Mutating a nanobody against the ATPase inhibitor subunit zeta

The target, ATPase inhibitor subunit zeta from Rhizobium: MNALKMRAEASELSYAREREFQFRVDTQSKMQLALWAAEKLGHVDPNAYADELVTEDIIKRGGAIERLNRDFAEAGISVEGDEILSRLSAVLRQVSADMAA

The starting nanobody, numbered sequentially like the target: QVQLQESGGGLVQAGGSLRLSCAASGTISSIYRMGWYRQAPGKEREFVATINKNGKPAYADSVKGRFTISRDNAKNTVYLQMNSLKPEDTAVYYCAVIITLSESRPGFQFYWGQGTQVTVSS

The two are predicted to dock like this:
Amino acid sequence: MNALKMRAEASELSYAREREFQFRVDTQSKMQLALWAAEKLGHVDPNAYADELVTEDIIKRGGAIERLNRDFAEAGISVEGDEILSRLSAVLRQVSADMAA
Amino acid sequence: QVQLQESGGGLVQAGGSLRLSCAASGTISSIYRMGWYRQAPGKEREFVATINKNGKPAYADSVKGRFTISRDNAKNTVYLQMNSLKPEDTAVYYCAVIITLSESRPGFQFYWGQGTQVTVSS
């Protein structure tokens, strides 16, 4: 196997590792966001709510945010401007730092 | 720290069956969810099946009715029974777990296995 082919295979492995890390950050961040939302909604089982929200996001891109918006609207809870997105951004930063450590 | 050990992949003819296993070990206070994902060449990793701590499963539409996920809580092991396999099921299958390590460090941790190849020939 020549050096060019070996470098190409190593580059694919490095890319795959980076994608795994980003997926872990995204998924864990949405789980933490879901726990925050469950508390705000007064859900009796925050971990079950988080599992449902993450499951919807796994099945369909954007499913977690769609579920959150629907649940807050149905509960009559007013969420200022882009508070959900701001909260997600803060959680993403914290999770990324924790996983890099 | 958590280690995942996957097994059960291989080459199988279309219409055949395979059973994947994944055992989680290490410092684990509780496992909230275990699951399987897959990634075909040139495609994004996609959800296949998941099972929560109470044994409730959920499946991607593409595998519903053909695949069955189950878990053995005593062994911290998740299984994927794959029946009626099709060439489009060809992928690397990844085990994944969501855990809480301790009560003093709240939040979820997400761990991936290294993957096991499943190849379905026509």

All structures and binding changes here are computed predictions, not laboratory measurements.

Is a nanobody with Ala58 to Tyr and Phe108 to Trp going to bind the target worse? Yes, the prediction is worse. At the start, Ala58 in CDR2 grazes the target's Thr55, while Phe108 in CDR3 lies against its Met31 and makes a backbone hydrogen bond to its Gln28. Both side chains grow, but the mutant has no reliable pose to explain the loss.

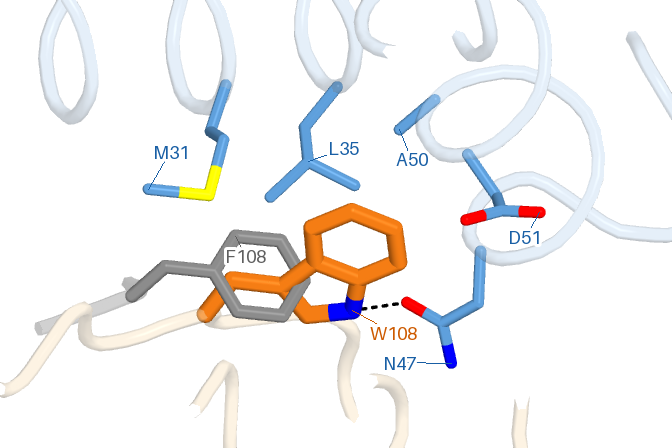
Phe108 to Trp near Met31 and Asp51, with the old side chain gray, the new orange and target residues blue. Dashes in these pictures mark polar contacts in a single prediction; only those that persist from model to model count as bonds in the text.

Suppose I claim that Tyr32 to Arg, Ala58 to Tyr, Phe108 to Tyr and Gln109 to Asp leave binding about equal. True or false? False; predicted binding is worse. Tyr32 in CDR1 only brushes the target's Asn47 and Asp51, and Gln109 has no steady partner. Arginine could complement Asp51, but no dependable pose emerges.

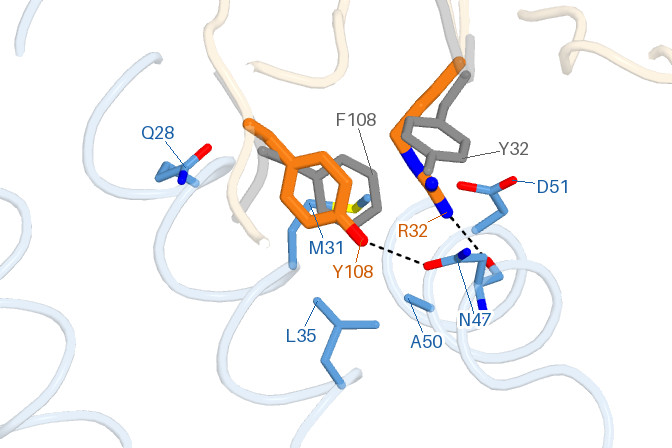
Phe108 to Tyr and Tyr32 to Arg near the target's Gln28, Met31 and Asp51.

Is binding enhanced by Arg33 to Leu with Phe110 to Ala? No, it is predicted to diminish. Arg33 forms a salt bridge with the target's Asp51 and hydrogen bonds to that residue's backbone and to Thr55, which leucine's side chain cannot do. Phe110 covers the target's Phe23, Arg24 and Thr27. With the mutant's placement uncertain, either mutation could be responsible.

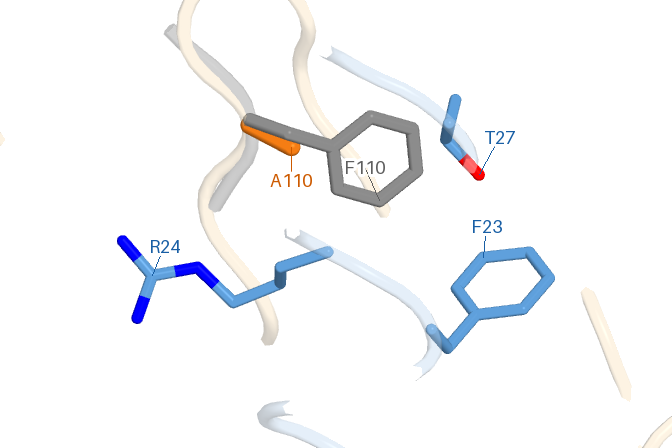
Phe110 to Ala, overlaid on the earlier pose, near the target's Phe23, Arg24 and Thr27.

What would you expect from Phe108 to Ser with Phe110 to Tyr? Expect weaker binding, with no convincing pose. Serine removes the ring that meets the target's Met31, plausibly a cost, though the added hydroxyl at 110 may matter too.

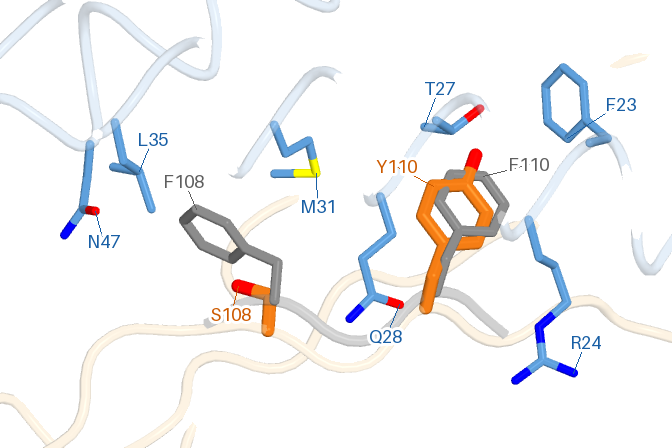
Phe108 to Ser and Phe110 to Tyr, overlaid on the earlier pose, near the target's Phe23 and Met31.

Would a mutant with Tyr32 to Arg, Phe108 to Trp, Gln109 to Asp and Phe110 to Ala beat the starting design? Yes, by prediction, and it becomes the current lead. The pose shifts. Arg32 rests on the target's Asn47 and forms a salt bridge with its Asp51, while Asp109 forms another with its Arg24. Trp108 keeps the old contacts and spreads onto the target's Ala50, Asp51 and Val54. Ala110 still touches what phenylalanine did, and the binder's Ile98 gains the target's Thr27. Each mutation has already appeared in a losing mutant, so the combination seems to matter.

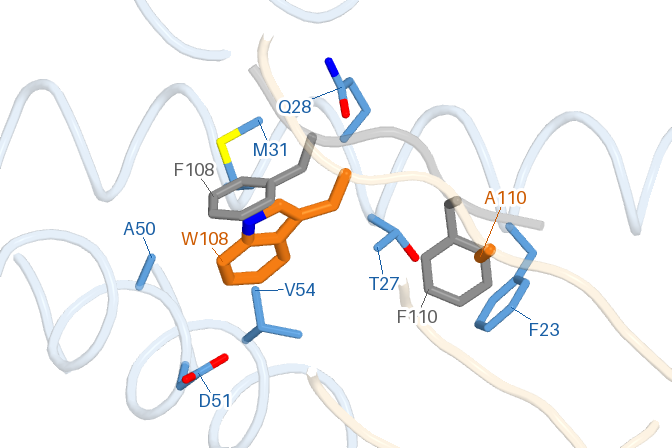
Phe108 to Trp and Phe110 to Ala near the target's Phe23, Met31 and Val54.

Might Arg105 to Pro with Gly107 to Phe, both in CDR3, make the current lead a weaker binder? Not weaker; stronger, in fact, as modelled, and both carry forward. Arg105 sits close to the target's Arg24, positive beside positive, whereas proline is uncharged and makes no steady contact. Gly107 hardly reaches the target's Gln28 and Met31, but phenylalanine settles against Gln28. Relieved repulsion, added packing or both may explain the gain.

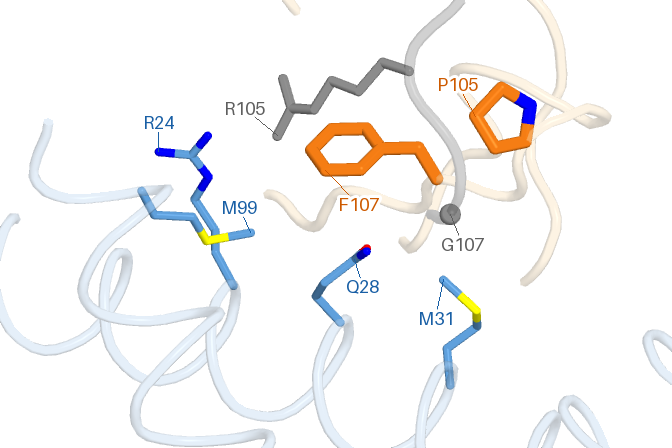
Gly107 to Phe and Arg105 to Pro near the target's Arg24, Gln28 and Met31.

Will Thr50 to Val with Ala96 to Gly bind worse? Yes, far worse in the prediction. Thr50 in CDR2 leans on the target's Ile58, while valine only skims its Thr55. Glycine gives up Ala96's contact with the target's Phe23, and the binder's Ala110 loses the target's Thr27. These small side chains may help seat the nanobody.

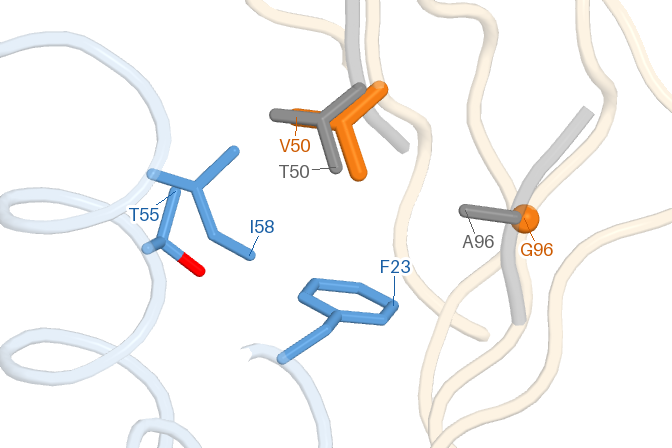
Thr50 to Val and Ala96 to Gly near the target's Phe23, Thr55 and Ile58.

True or false: Arg33 to Leu, Ile99 to Thr, Phe107 to Leu and Trp108 to Arg together match the current lead? False; computed binding is far worse, without a credible pose. Ile99 has no steady contact to lose, but Arg33's polar bonds and the rings at 107 and 108 all go. Arginine probably replaces tryptophan poorly against the target's nonpolar Met31, Ala50 and Val54.

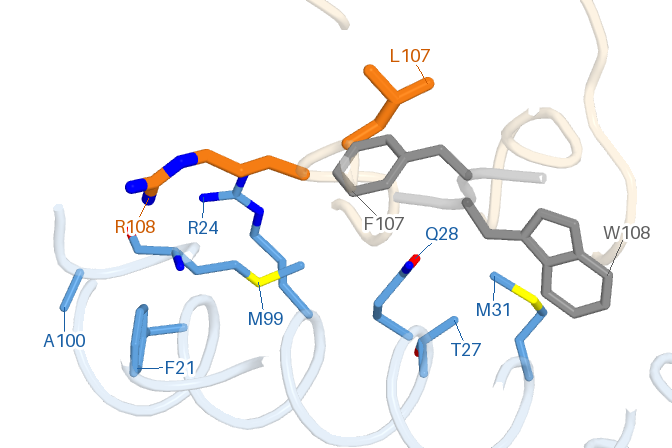
Trp108 to Arg and Phe107 to Leu, overlaid on the earlier pose, near the target's Gln28 and Met31.

Does Arg33 to Pro with Ala110 to Arg enhance binding? No, predicted binding falls sharply, and the pose is unresolved. Proline cannot supply Arg33's bonds to the target's Asp51 and Thr55. Ala110 fits against the target's Phe23 and Thr27, where an arginine might also be repelled by neighboring Arg24.

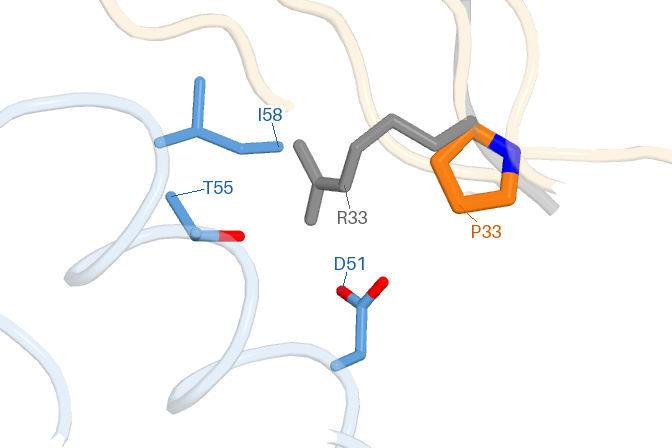
Arg33 to Pro, overlaid on the earlier pose, near the target's Asp51, Thr55 and Ile58.

What should we expect from Asn52 to Tyr with Asp109 to Glu? Expect much weaker binding. Asn52 in CDR2 just brushes the target's Asp51, and Asp109 pairs with its Arg24. Glutamate keeps the charge but lengthens the reach, and tyrosine adds bulk. Without a trustworthy pose, we cannot tell which matters.

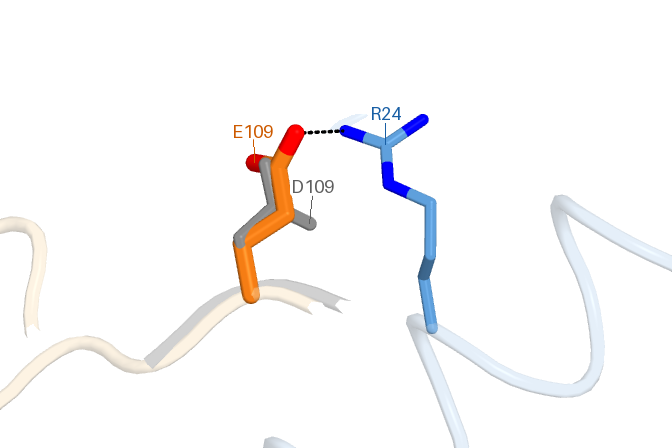
Asp109 to Glu beside the target's Arg24.

If we built Trp108 to Tyr with Ala110 to Phe, would it beat the current lead? Probably not; it is predicted to fall short. Tyr108 keeps the target's Gln28 and Met31 but loses its Thr27, Ala50, Asp51 and Val54. Phe110 adds the target's Arg24 and Gln28, including a backbone hydrogen bond to Arg24, while the binder's Ala96 leaves the target's Phe23. The additions apparently do not repay the losses.

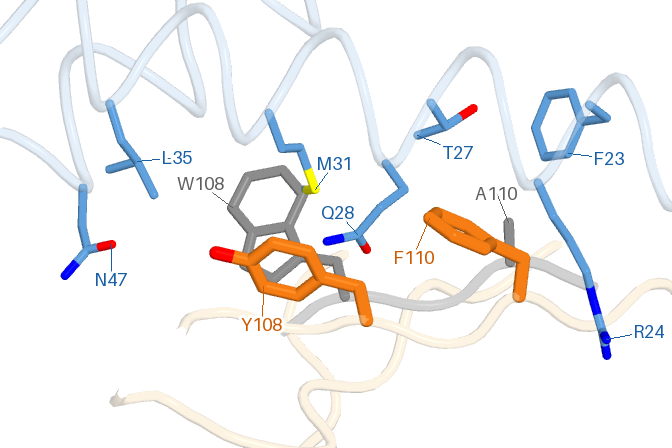
Trp108 to Tyr and Ala110 to Phe near the target's Phe23, Arg24 and Met31.

Can you tell me whether Pro57 to Ala, Ala58 to Tyr, Phe107 to Tyr and Trp108 to Tyr make a weaker binder? Yes, weaker as computed. Neither residue at 57 holds the target steadily, and either ring at 107 meets its Gln28. Tyr58 adds the target's Thr55 to alanine's contact with Ile59. Tyr108 gains a hydrogen bond to the target's Asn47 but again surrenders tryptophan's broad footprint, the likeliest cost.

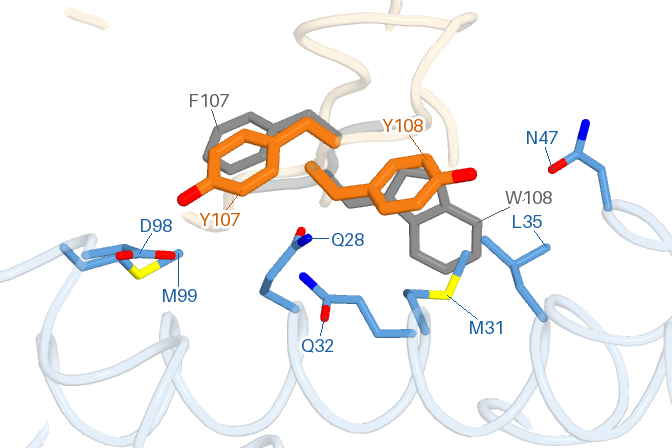
Trp108 to Tyr and Phe107 to Tyr near the target's Gln28, Met31 and Asn47.

Is Ala58 to Tyr with Pro106 to Tyr going to bind worse? No, it is predicted to bind better, and becomes the current lead. Pro106 in CDR3 touches the target's Met31 and Leu35; tyrosine keeps both, extends to Pro46 and Asn47, and makes a backbone hydrogen bond to Gln28. Tyr58 again spans the target's Thr55 and Ile59, though the binder's Phe47 loses Ile59 and its Phe107 loses Gln28. Wider coverage of the target's helices probably helps, but neither tyrosine is tested alone.

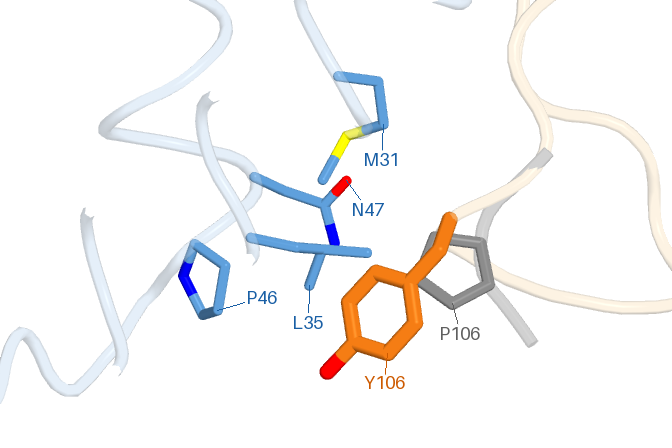
Pro106 to Tyr near the target's Met31, Leu35, Pro46 and Asn47.

I claim that Arg32 to Ser, Tyr106 to Trp, Trp108 to Tyr and Tyr111 to Phe leave binding about equal. True or false? False; modelled binding is far worse, with no settled pose. Serine cannot keep Arg32's salt bridge to the target's Asp51, and swapping the rings at 106 and 108 may spoil their fit around its Met31. Tyr111 only grazes the target's Glu20 and Phe23.

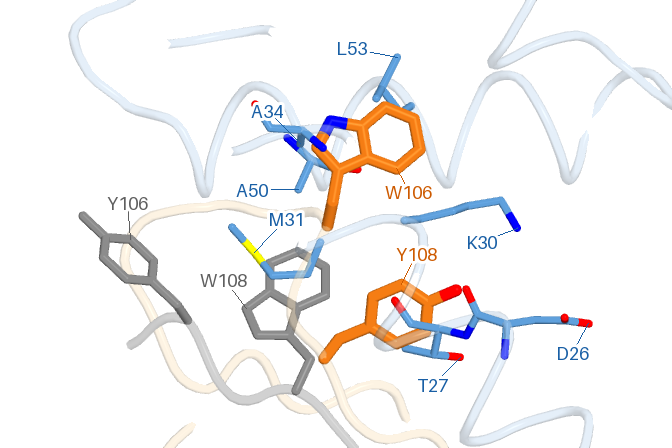
Tyr106 to Trp and Trp108 to Tyr, overlaid on the earlier pose, near the target's Thr27, Met31 and Ala50.

Is binding enhanced by Ile98 to Asp, Pro105 to Gln, Tyr106 to Leu and Asp109 to Glu? No, it is predicted to diminish greatly, and no firm pose appears. Aspartate puts a charge where Ile98 rests on the target's Thr27, and leucine lacks Tyr106's reach. Pro105 scarcely meets the target but may shape the loop. Glu109 features in another loss, still without being isolated.

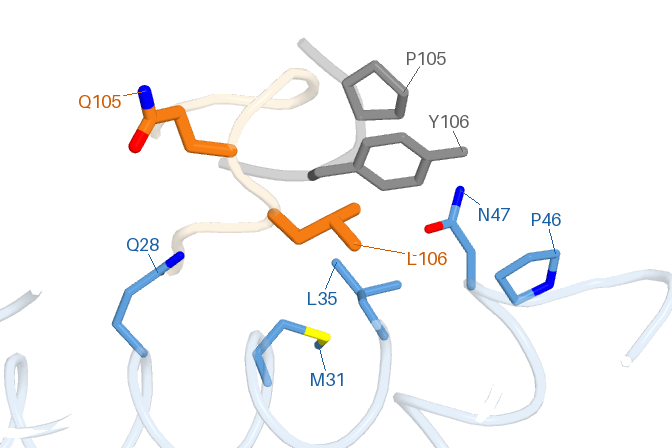
Tyr106 to Leu and Pro105 to Gln near the target's Met31, Leu35 and Asn47.

What would you expect from Thr50 to Phe with Tyr106 to Val? Expect far weaker binding, again with the pose undetermined. Phenylalanine may crowd the spot where Thr50 meets the target's Ile58, and valine is probably too short to cover Tyr106's patch.

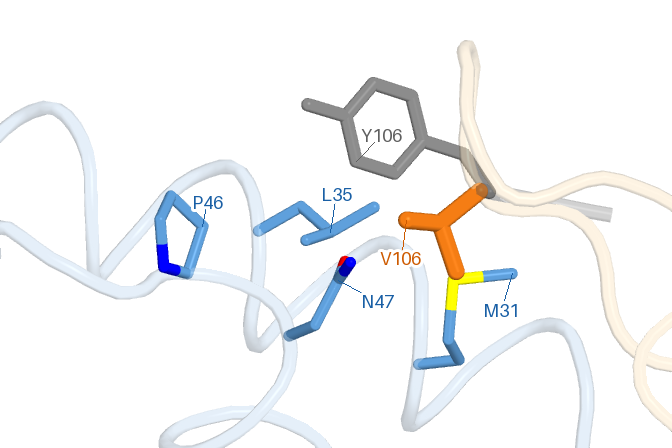
Tyr106 to Val near the target's Met31, Leu35, Pro46 and Asn47.

Would Arg33 to Pro, Val97 to Leu, Trp108 to Ser and Tyr111 to Asn beat the current lead? Most likely not; the prediction falls far short and gives no reliable pose. Val97 and Tyr111 only skim the target's Phe23, so losing Arg33's hydrogen bonds and Trp108's broad packing is the more plausible cause.

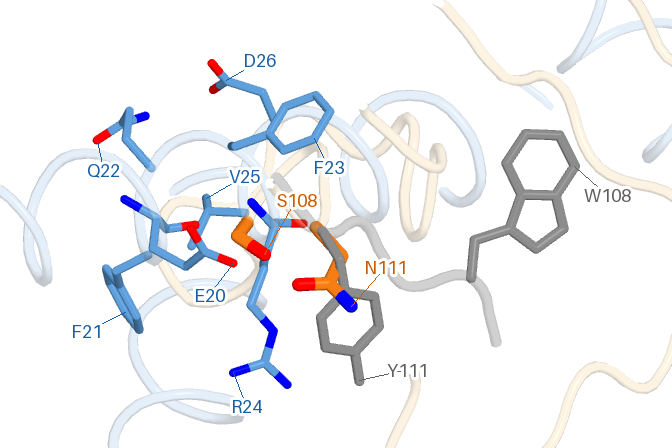
Trp108 to Ser and Tyr111 to Asn, overlaid on the earlier pose, near the target's Glu20, Phe23 and Arg24.

The best design overall carries Arg32, Tyr58, Pro105, Tyr106, Phe107, Trp108, Asp109 and Ala110. It is predicted to bind far better than the start, with moderate confidence in its interface: QVQLQESGGGLVQAGGSLRLSCAASGTISSIRRMGWYRQAPGKEREFVATINKNGKPYYADSVKGRFTISRDNAKNTVYLQMNSLKPEDTAVYYCAVIITLSESPYFWDAYWGQGTQVTVSS

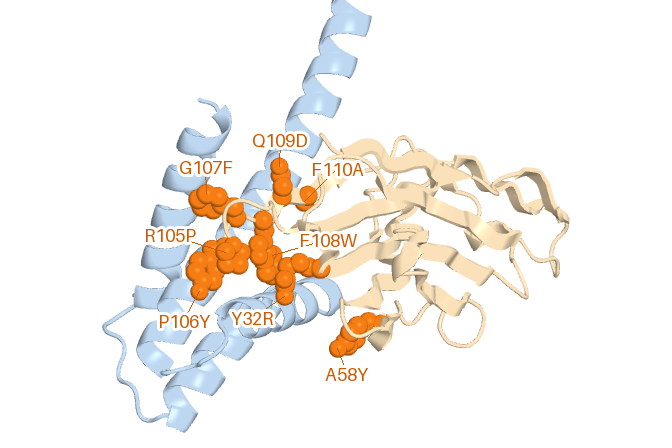
The final complex, target pale blue and binder pale orange, with side chains that differ from the start as orange spheres.

So what does this target want? The predictions favor large aromatics on the helical surface around its Met31: the binder's Tyr106 reaching Leu35 and Pro46, and Trp108 reaching Ala50 and Asp51, both with backbone hydrogen bonds to Gln28. They favor arginines at binder positions 32 and 33 facing the target's Asp51, and aspartate at 109 facing its Arg24. The binder's Ala96, Ile98, Ala110 and framework Trp112 supply nonpolar cover for the target's Phe23 and Thr27, while its framework Phe47, Thr50 and Tyr58 cover the target's Thr55, Ile58 and Ile59.

The predictions argue against shrinking the binder's Tyr106 or Trp108, replacing its Arg33 or Thr50, or placing positive charge near the target's Arg24. These preferences come from combined mutations, and the same residue can fare differently in different company.